User: The target is a bacterial PadR family transcriptional regulator, and the binder is a 90-residue helical minibinder.
Target sequence: MAAPNVYDSACSARLALELIASKWAMLILPALSAGPMRNSALLRKIGGISQKMLTQTLKDLERNGLVIRRDMQTVPPHVEYSLSKLGASLSEALITLDLWAERYSDDLDAARGRFDAGLRP
Starting binder: SDDDETAEELYERLRAKLLAIRRNGTGMTEDDAIDLLKELTEWLQKRAEEIEANGPSSEEDMEKALDEFLELLALFLFLLAENARKKAKN

Folding the sequences together gives this model.
Amino acid sequence: MAAPNVYDSACSARLALELIASKWAMLILPALSAGPMRNSALLRKIGGISQKMLTQTLKDLERNGLVIRRDMQTVPPHVEYSLSKLGASLSEALITLDLWAERYSDDLDAARGRFDAGLRP
Amino acid sequence: SDDDETAEELYERLRAKLLAIRRNGTGMTEDDAIDLLKELTEWLQKRAEEIEANGPSSEEDMEKALDEFLELLALFLFLLAENARKKAKN
């Protein structure tokens, strides 16, 4: 449907793609499903992410209520990240998507790759 | 809601719910958002079962299902970000 849209779906899709195109949320959220993790553990688990991008993505996830940052207030400093209830529900959806992709085609992986690269279909 | 709901029916219902929330500007409670994500996960499972039943090699069916999932997820995440922005102003 090409008509003007009361729902403004193109604007909505762009904002949502910007959240997902911080590009690492789809990997960070499932990684946290097994329990709280430190920044350094996430950095090691998610190959290819820079420290800067991991830090920014975790901030965005916290701002949106998906991740909880917990400062243990120790010396040396110890900060852990965990899923909120909402984050756990989203992580379950993402894990389901990943399992589906493993069974059914490279097309699902290709679509995620296009999104990570900032391409529009 | 009917437990015999097809994946297509669930997709349309979820899409309609999300678009109504956006149109009305009412936002989502945390419980509403969790419930919507549970339904999105259910949709994925039903859709995967349908594709498997029709033949496992249909790349077109998989690509369409991915597009539908990403549309629903994008709309959901937009609404979630709007809720967060409104809370930050309060």
Where does the binder sit?

Expert: Mostly on target helices, on a largely nonpolar surface that includes Leu19, Met26, Leu86, Leu90, Leu94, Leu97, Trp100 and Tyr104. Polar and charged neighbours include Ser22, Arg63, Glu92 and Arg103. The binder meets it with helices 2 and 3: Ile34, Leu37, Thr41, Leu44, Ala48 and Ile51 from the former, Met62, Ala65, Phe69, Leu73, Leu77 and Leu80 from the latter. Structures and binding effects here all come from a structure prediction model's scoring of the interface, not from experiments. Substitutions carry forward only if predicted binding improves; otherwise the reference stays as it was.

User: First step: T41H + E52R on helix 2, with A65E + F78M on helix 3. What happens?

Expert: Predicted binding is reduced, and the model finds no reliable placement for the variant. In the reference, Thr41 packs against the target's Thr96 and Ala65 against Trp100, while Glu52 and Phe78 make only marginal contact with Tyr104 and Ala16. A charged Glu65 facing Trp100 may be part of the problem, but the four changes can't be separated.

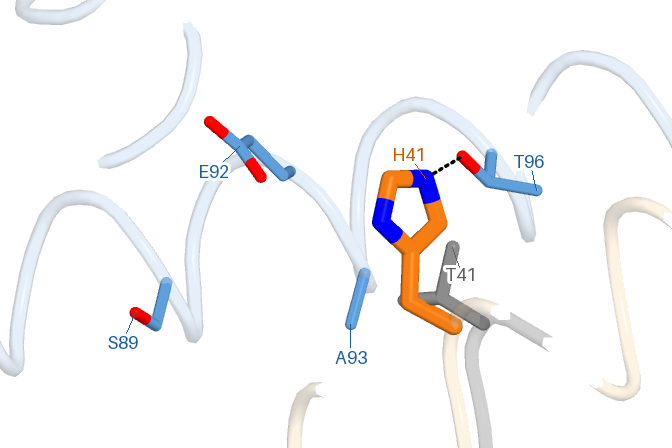
Close-up of T41H, with the old side chain in gray, the new one in orange and the target's Ser89, Glu92, Ala93 and Thr96 in blue. Here and below, any dashes link polar atoms that lie close in one sampled model; the text follows the consensus of the predictions, so the two can differ.

User: From the same reference, what about R23Y on helix 1?

Expert: Predicted binding is unchanged. Neither Arg23 nor Tyr23 holds a steady contact with the target, which probably explains the indifference. Binder Met62 picks up packing on the target's Asp107, without visible benefit. The reference stays.

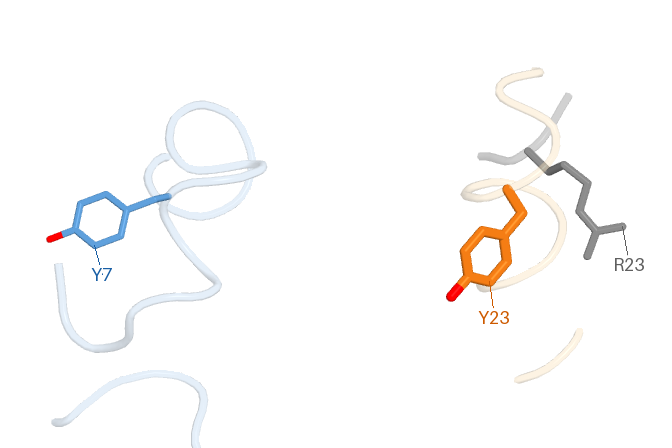
Close-up of R23Y, with the target's Tyr7.

User: Next, E52R on helix 2 with E63L + F69Q + A81L on helix 3?

Expert: This combination is predicted to impair binding, again with no trustworthy pose. Phe69 had packed on the target's Leu97; Glu52, Glu63 and Ala81 were only lightly in touch with Tyr104, Arg114 and Asn64. Polar Gln69 probably suits Leu97 less well than Phe, though the step doesn't isolate it.

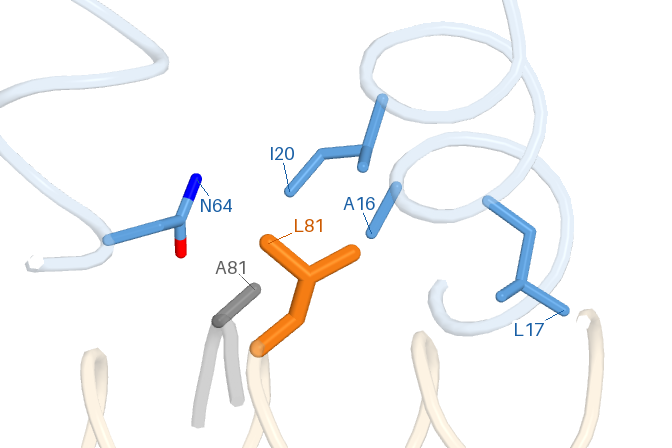
Close-up of A81L, with the target's Ala16, Leu17, Ile20 and Asn64.

User: And R22H on helix 1, I34W + A48H on helix 2 and A84N on helix 3?

Expert: Predicted binding is reduced, and the binder's placement becomes uncertain. Ile34 had packed on the target's Lys85 and Leu86, and Ala48 on Trp100. Ala84 only grazed Arg63 and Asn64, and Arg22 had no steady contact. The much larger Trp34 may be hard to fit, but any of the four could be responsible.

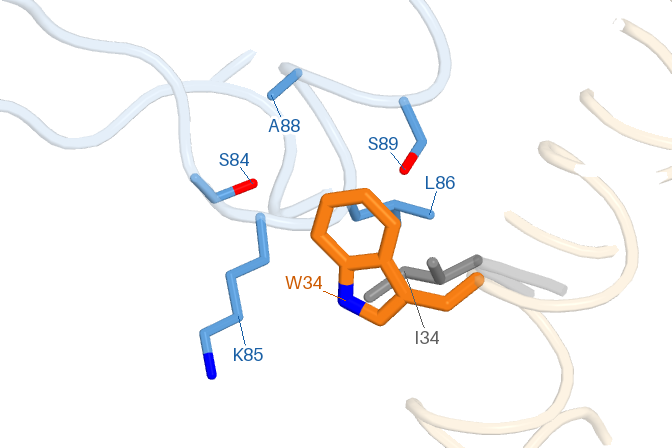
Close-up of I34W, the variant laid onto the earlier design's pose, with the target's Ser84, Lys85, Leu86, Ala88 and Ser89.

User: Now a single substitution, L44N, in the middle of helix 2?

Expert: It is predicted to impair binding, and here the effect belongs to one residue. Leu44 packs on the target's Thr96, Leu97 and Trp100; with Asn44 the model no longer settles on a pose. The likely reason is that a polar side chain replaces a nonpolar one beside Leu97 and Trp100.

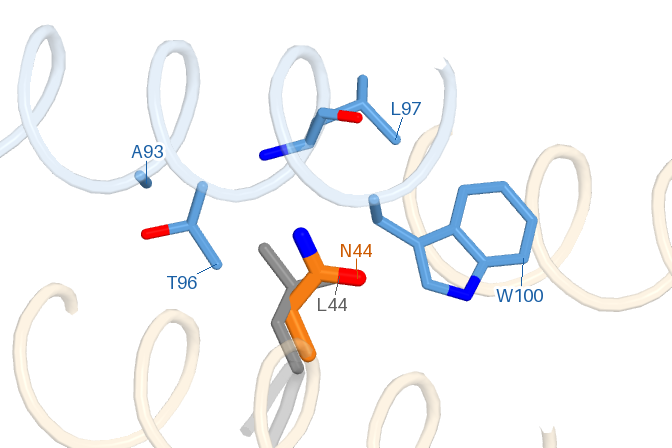
Close-up of L44N, with the target's Ala93, Thr96, Leu97 and Trp100.

User: Back on helix 1, what does R23K do?

Expert: Nothing noticeable: predicted binding is unchanged. Lys23 keeps the positive charge and, like Arg23, has no steady target contact. The reference remains the starting design.

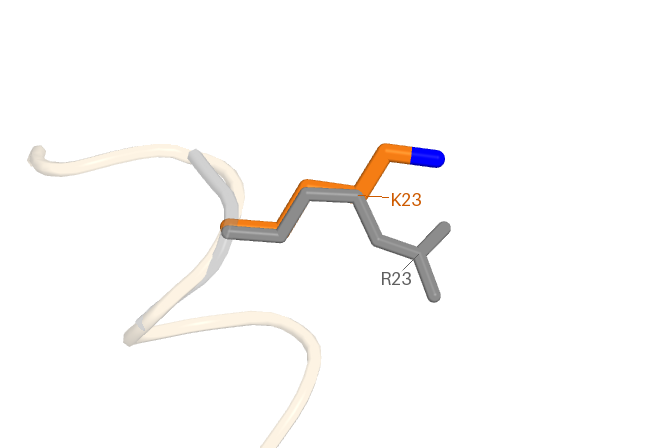
Close-up of R23K, the old binder laid onto the new pose, with no target residue close enough to be drawn.

User: What about T41M + R47Y + A48W on helix 2 plus L73W on helix 3?

Expert: Predicted binding is reduced and confidence in the pose is lost. Thr41 had packed on the target's Thr96, Ala48 on Trp100 and Leu73 on Ile20, while Arg47 had no steady contact. All four substitutions are nonpolar or aromatic, so greasiness alone is evidently not enough; the added bulk may be too much, though no single change can be blamed.

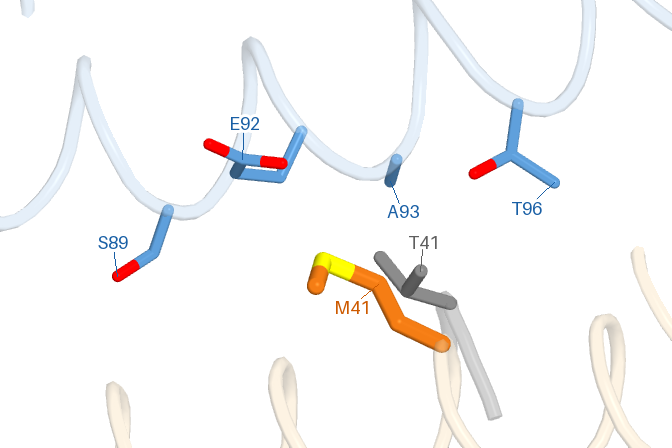
Close-up of T41M, with the target's Ser89, Glu92, Ala93 and Thr96.

User: Then A33W + L37Q on helix 2 and L66E + L77D on helix 3?

Expert: The set is predicted to impair binding, leaving no dependable pose. Leu37 had packed on the target's Leu86, Ser89 and Leu90, and Leu77 on Ile20; Ala33 and Leu66 lay only lightly against Leu86 and Leu97. Three leucines give way to polar or charged residues near a nonpolar surface, a probable but unseparated cause.

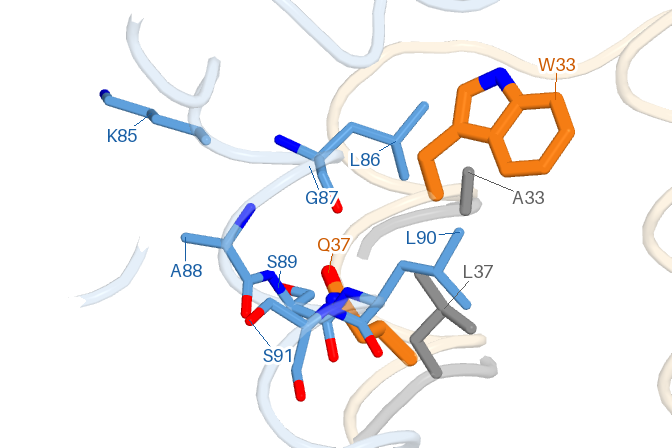
Close-up of L37Q and A33W, the variant laid onto the earlier design's pose, with the target's Lys85, Leu86, Gly87, Ala88, Ser89, Leu90 and Ser91.

User: Does L66S, alone on helix 3, matter?

Expert: Yes, predicted binding is reduced, and the pose is no longer confident. Leu66 makes only slight contact with the target's Leu97, so the contacts don't fully account for the loss. Smaller, polar Ser66 presumably gives up useful nonpolar surface.

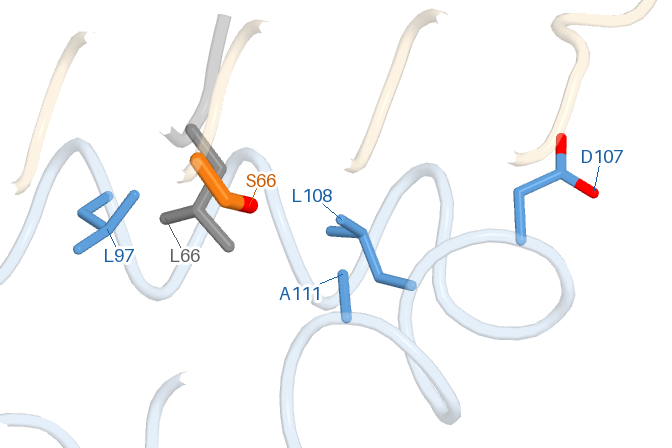
Close-up of L66S, with the target's Leu97, Asp107, Leu108 and Ala111.

User: I34W on helix 2, now with F69Y + A74Y + A81Q on helix 3?

Expert: Predicted binding is reduced, once more without a firm pose. Ile34 had packed on the target's Lys85 and Leu86, and Phe69 on Leu97; Ala81 was marginal at Asn64, and Ala74 had no steady contact. Trp34 again brings bulk and Tyr69 adds a polar hydroxyl, either of which might hurt.

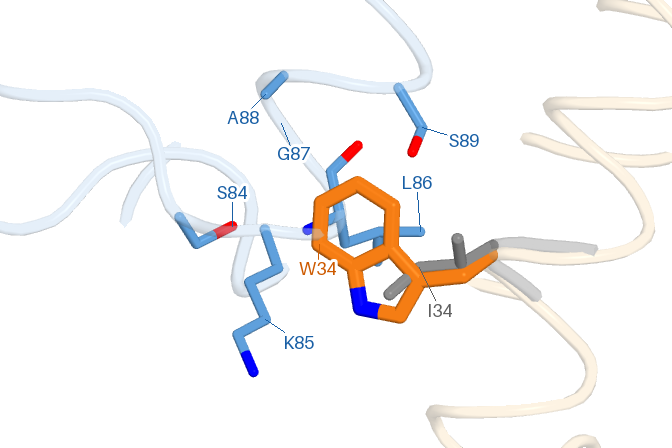
Close-up of I34W, the variant laid onto the earlier design's pose, with the target's Ser84, Lys85, Leu86, Gly87, Ala88 and Ser89.

User: What of L19Y on helix 1, A48L on helix 2 and F69L + L73I on helix 3?

Expert: This step is predicted to impair binding, and the pose can't be relied on. Ala48 had packed on the target's Trp100, Phe69 on Leu97 and Leu73 on Ile20; Leu19 of the binder had no steady contact. The three interface changes all stay nonpolar, so the contacts don't explain the result.

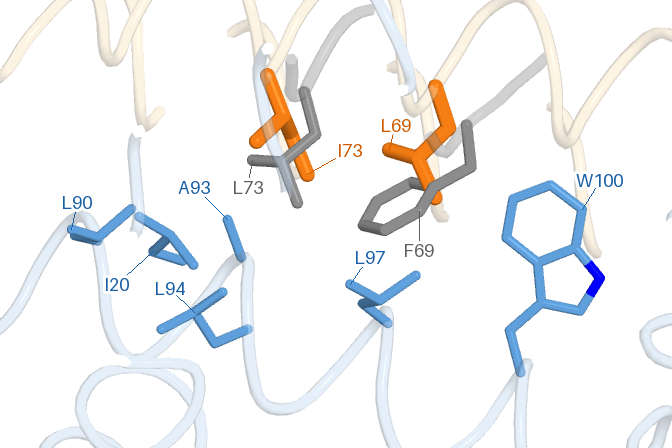
Close-up of L73I and F69L, with the target's Ile20, Leu90, Ala93, Leu94, Leu97 and Trp100.

User: And L73Y by itself?

Expert: Predicted binding is unchanged, despite a new set of contacts. Leu73 packed on the target's Ile20; Tyr73 packs on Ser22, Met26, Leu90 and Leu94, and its side chain hydrogen-bonds to the backbone of Ser22 and Met26. The pose shifts, Leu77 trades Ile20 for Ser22, and Ala81's backbone bonds to Asn64. These gains may be offset elsewhere. The substitution isn't carried forward.

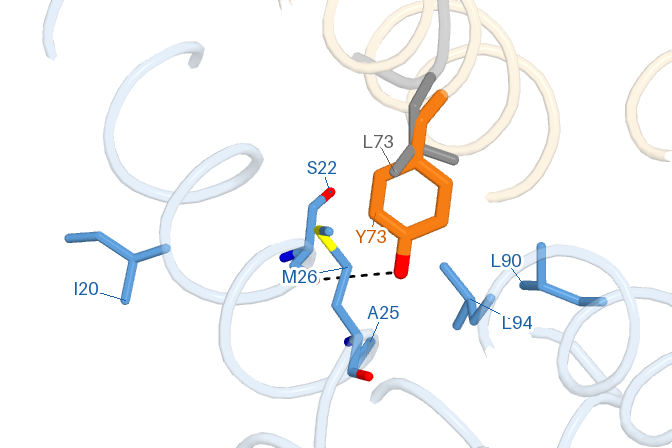
Close-up of L73Y, with the target's Ile20, Ser22, Ala25, Met26, Leu90 and Leu94.

User: From the unchanged reference, L37V + T41F + A48Q on helix 2 and F78L on helix 3?

Expert: Predicted binding is reduced, with no convincing pose. Leu37 had packed on the target's Leu86, Ser89 and Leu90, Thr41 on Thr96 and Ala48 on Trp100, while Phe78 just reached Ala16. Polar Gln48 may be a poor partner for Trp100, but the step can't single it out.

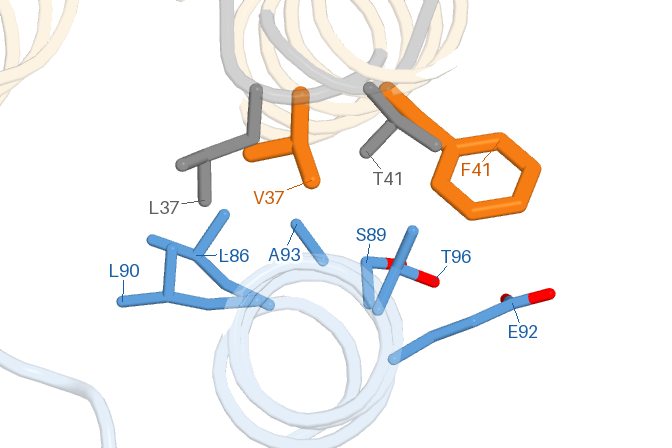
Close-up of L37V and T41F, with the target's Leu86, Ser89, Leu90, Glu92, Ala93 and Thr96.

User: A48I alone?

Expert: It is predicted to improve binding greatly, and it becomes the new reference. Residue 48 packs on the target's Trp100 before and after, but Ile offers more nonpolar surface than Ala, a likely reason for the gain. The pose shifts too: Ser57 now packs on and hydrogen-bonds to Trp100, and Pro56 packs on Asp107, while Leu44 gives up its Trp100 contact.

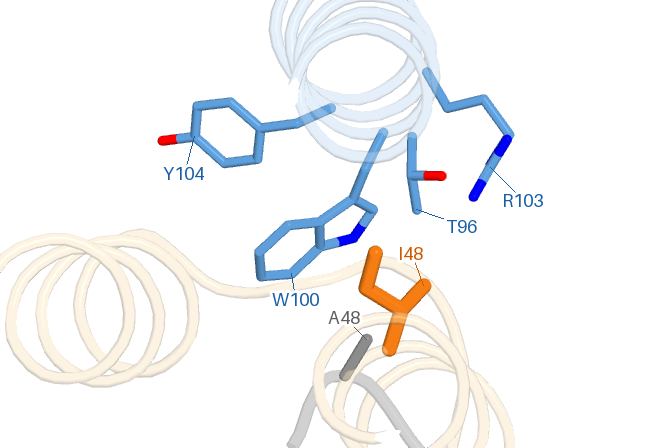
Close-up of A48I, with the target's Thr96, Trp100, Arg103 and Tyr104.

User: On top of Ile48, try L37V on helix 2, S57V in the loop and L73Y + A74E on helix 3?

Expert: Predicted binding is improved, and all four carry forward. Val37 keeps the target's Ser89 and Leu90 but drops Leu86, which Ala33 now covers. Val57 exchanges Trp100 for Tyr104. Tyr73 again packs on Ser22, Met26, Leu90 and Leu94 and hydrogen-bonds to the backbone of Ser22 and Met26; Glu74 bonds to Ser22 and packs on Leu19. The added polar and nonpolar contacts plausibly help together, with no way to divide the credit.

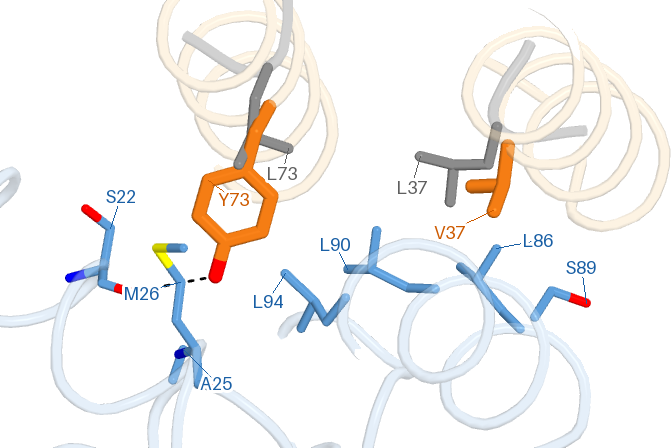
Close-up of L73Y and L37V, with the target's Ser22, Ala25, Met26, Leu86, Ser89, Leu90 and Leu94.

User: Next, G27I in the loop, T41L + E42Q on helix 2 and L77M on helix 3?

Expert: Predicted binding is improved again, and this set joins the reference. Thr41 only skimmed the target's Ser89, Ala93 and Thr96; Leu41 packs on Glu92, Ala93 and Thr96. Met77 moves from Ser22 to Leu66. Residues 27 and 42 have no steady contact either way. Leu41's larger nonpolar surface is a reasonable explanation, though not an isolated one.

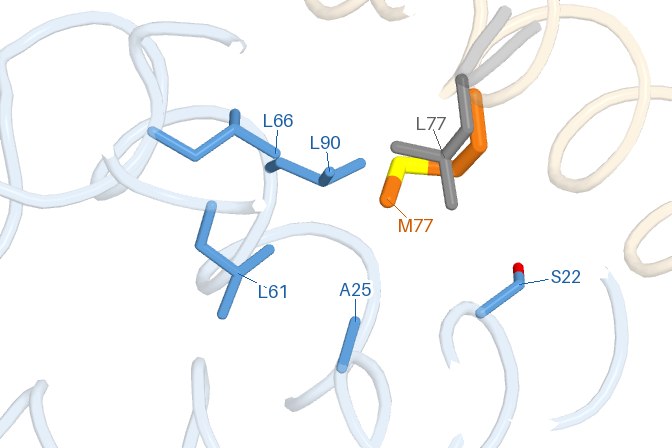
Close-up of L77M, with the target's Ser22, Ala25, Leu61, Leu66 and Leu90.

User: Now L41Q + I48S on helix 2, S58P in the loop and L80I on helix 3?

Expert: Predicted binding is reduced, so the reference stands. Gln41 hydrogen-bonds to the target's Glu92 and the backbone of Ser89, and Ser48 to Trp100, but the packing of Leu41 and Ile48 is gone. Ile80 swaps Leu66 and Leu86 for Asn64, and Glu52 loses its hydrogen bond to Trp100. Phe76 gains Leu90; residue 58 touches nothing steadily. The new hydrogen bonds apparently don't repay the lost nonpolar contact.

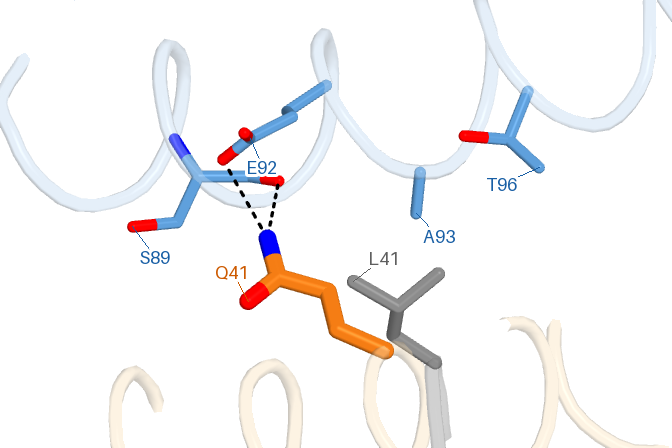
Close-up of L41Q, with the target's Ser89, Glu92, Ala93 and Thr96.

User: And V37S + L41F on helix 2 with L80E + A81V on helix 3?

Expert: Predicted binding is greatly reduced, and the reference is kept. Phe41 holds the same target residues as Leu41, and Ser37 bonds to Ser89 while still packing on Leu90. Glu80, however, has only faint contact with Asn64 and Leu86, where Leu80 packed on Leu66 and Leu86. Val81 gains Glu18 and Phe76 gains Leu90. A charge in place of Leu80 is a plausible culprit, not a proven one.

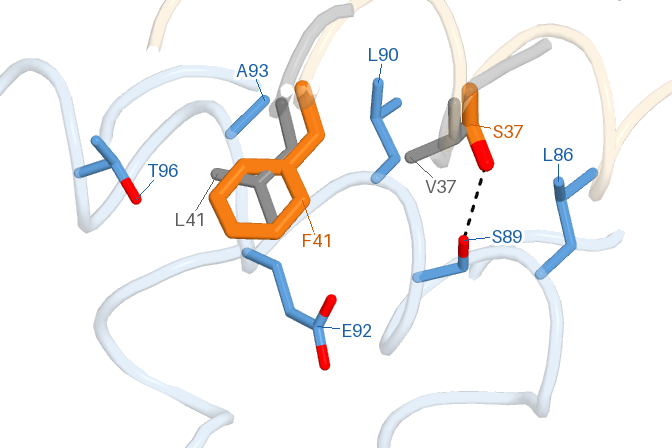
Close-up of L41F and V37S, with the target's Leu86, Ser89, Leu90, Glu92, Ala93 and Thr96.

User: Which design is best overall, then?

Expert: The reference carrying G27I + L37V + T41L + E42Q + A48I + S57V + L73Y + A74E + L77M. Its predicted binding is greatly improved over the start, with a confident modelled interface.
Final binder: SDDDETAEELYERLRAKLLAIRRNGTIMTEDDAIDLVKELLQWLQKRIEEIEANGPVSEEDMEKALDEFLELYELFMFLLAENARKKAKN

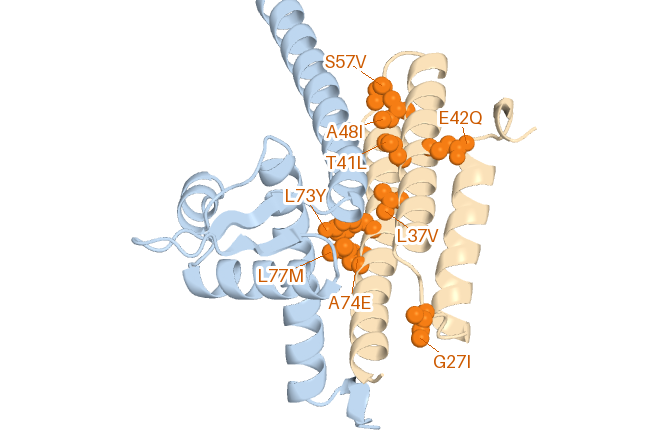
The whole final complex, with the target in pale blue, the binder in pale orange and the side chains that differ from the start as orange spheres.

User: What does this target want from a binder?

Expert: The predictions favor a nonpolar face on helices 2 and 3. The clearest lesson is at residue 48, against the target's Trp100: Ile helps greatly on its own, while Leu, Trp, His, Gln and Ser appear only in combinations that lose. Leu44 and Leu66 should stay nonpolar, since Asn44 and Ser66 each impair predicted binding alone.

Other lessons are less certain because changes came together. Leu41 belongs to an improving set, whereas His, Met, Phe and Gln there sit in losing ones. Val37 appears in both a losing and a winning set; Gln and Ser only in losing ones. Tyr73 is neutral alone but part of a later gain. Ile34, Phe69 and Leu80 are best left alone, as every set replacing them loses. Glu52 also merits keeping: in the final model it hydrogen-bonds to Trp100 and forms a salt bridge with Arg103. Residue 23 tolerates Tyr or Lys.

What to avoid is polar or charged side chains facing the leucines and Trp100, even when they offer new hydrogen bonds, and large aromatics introduced without evidence that they fit.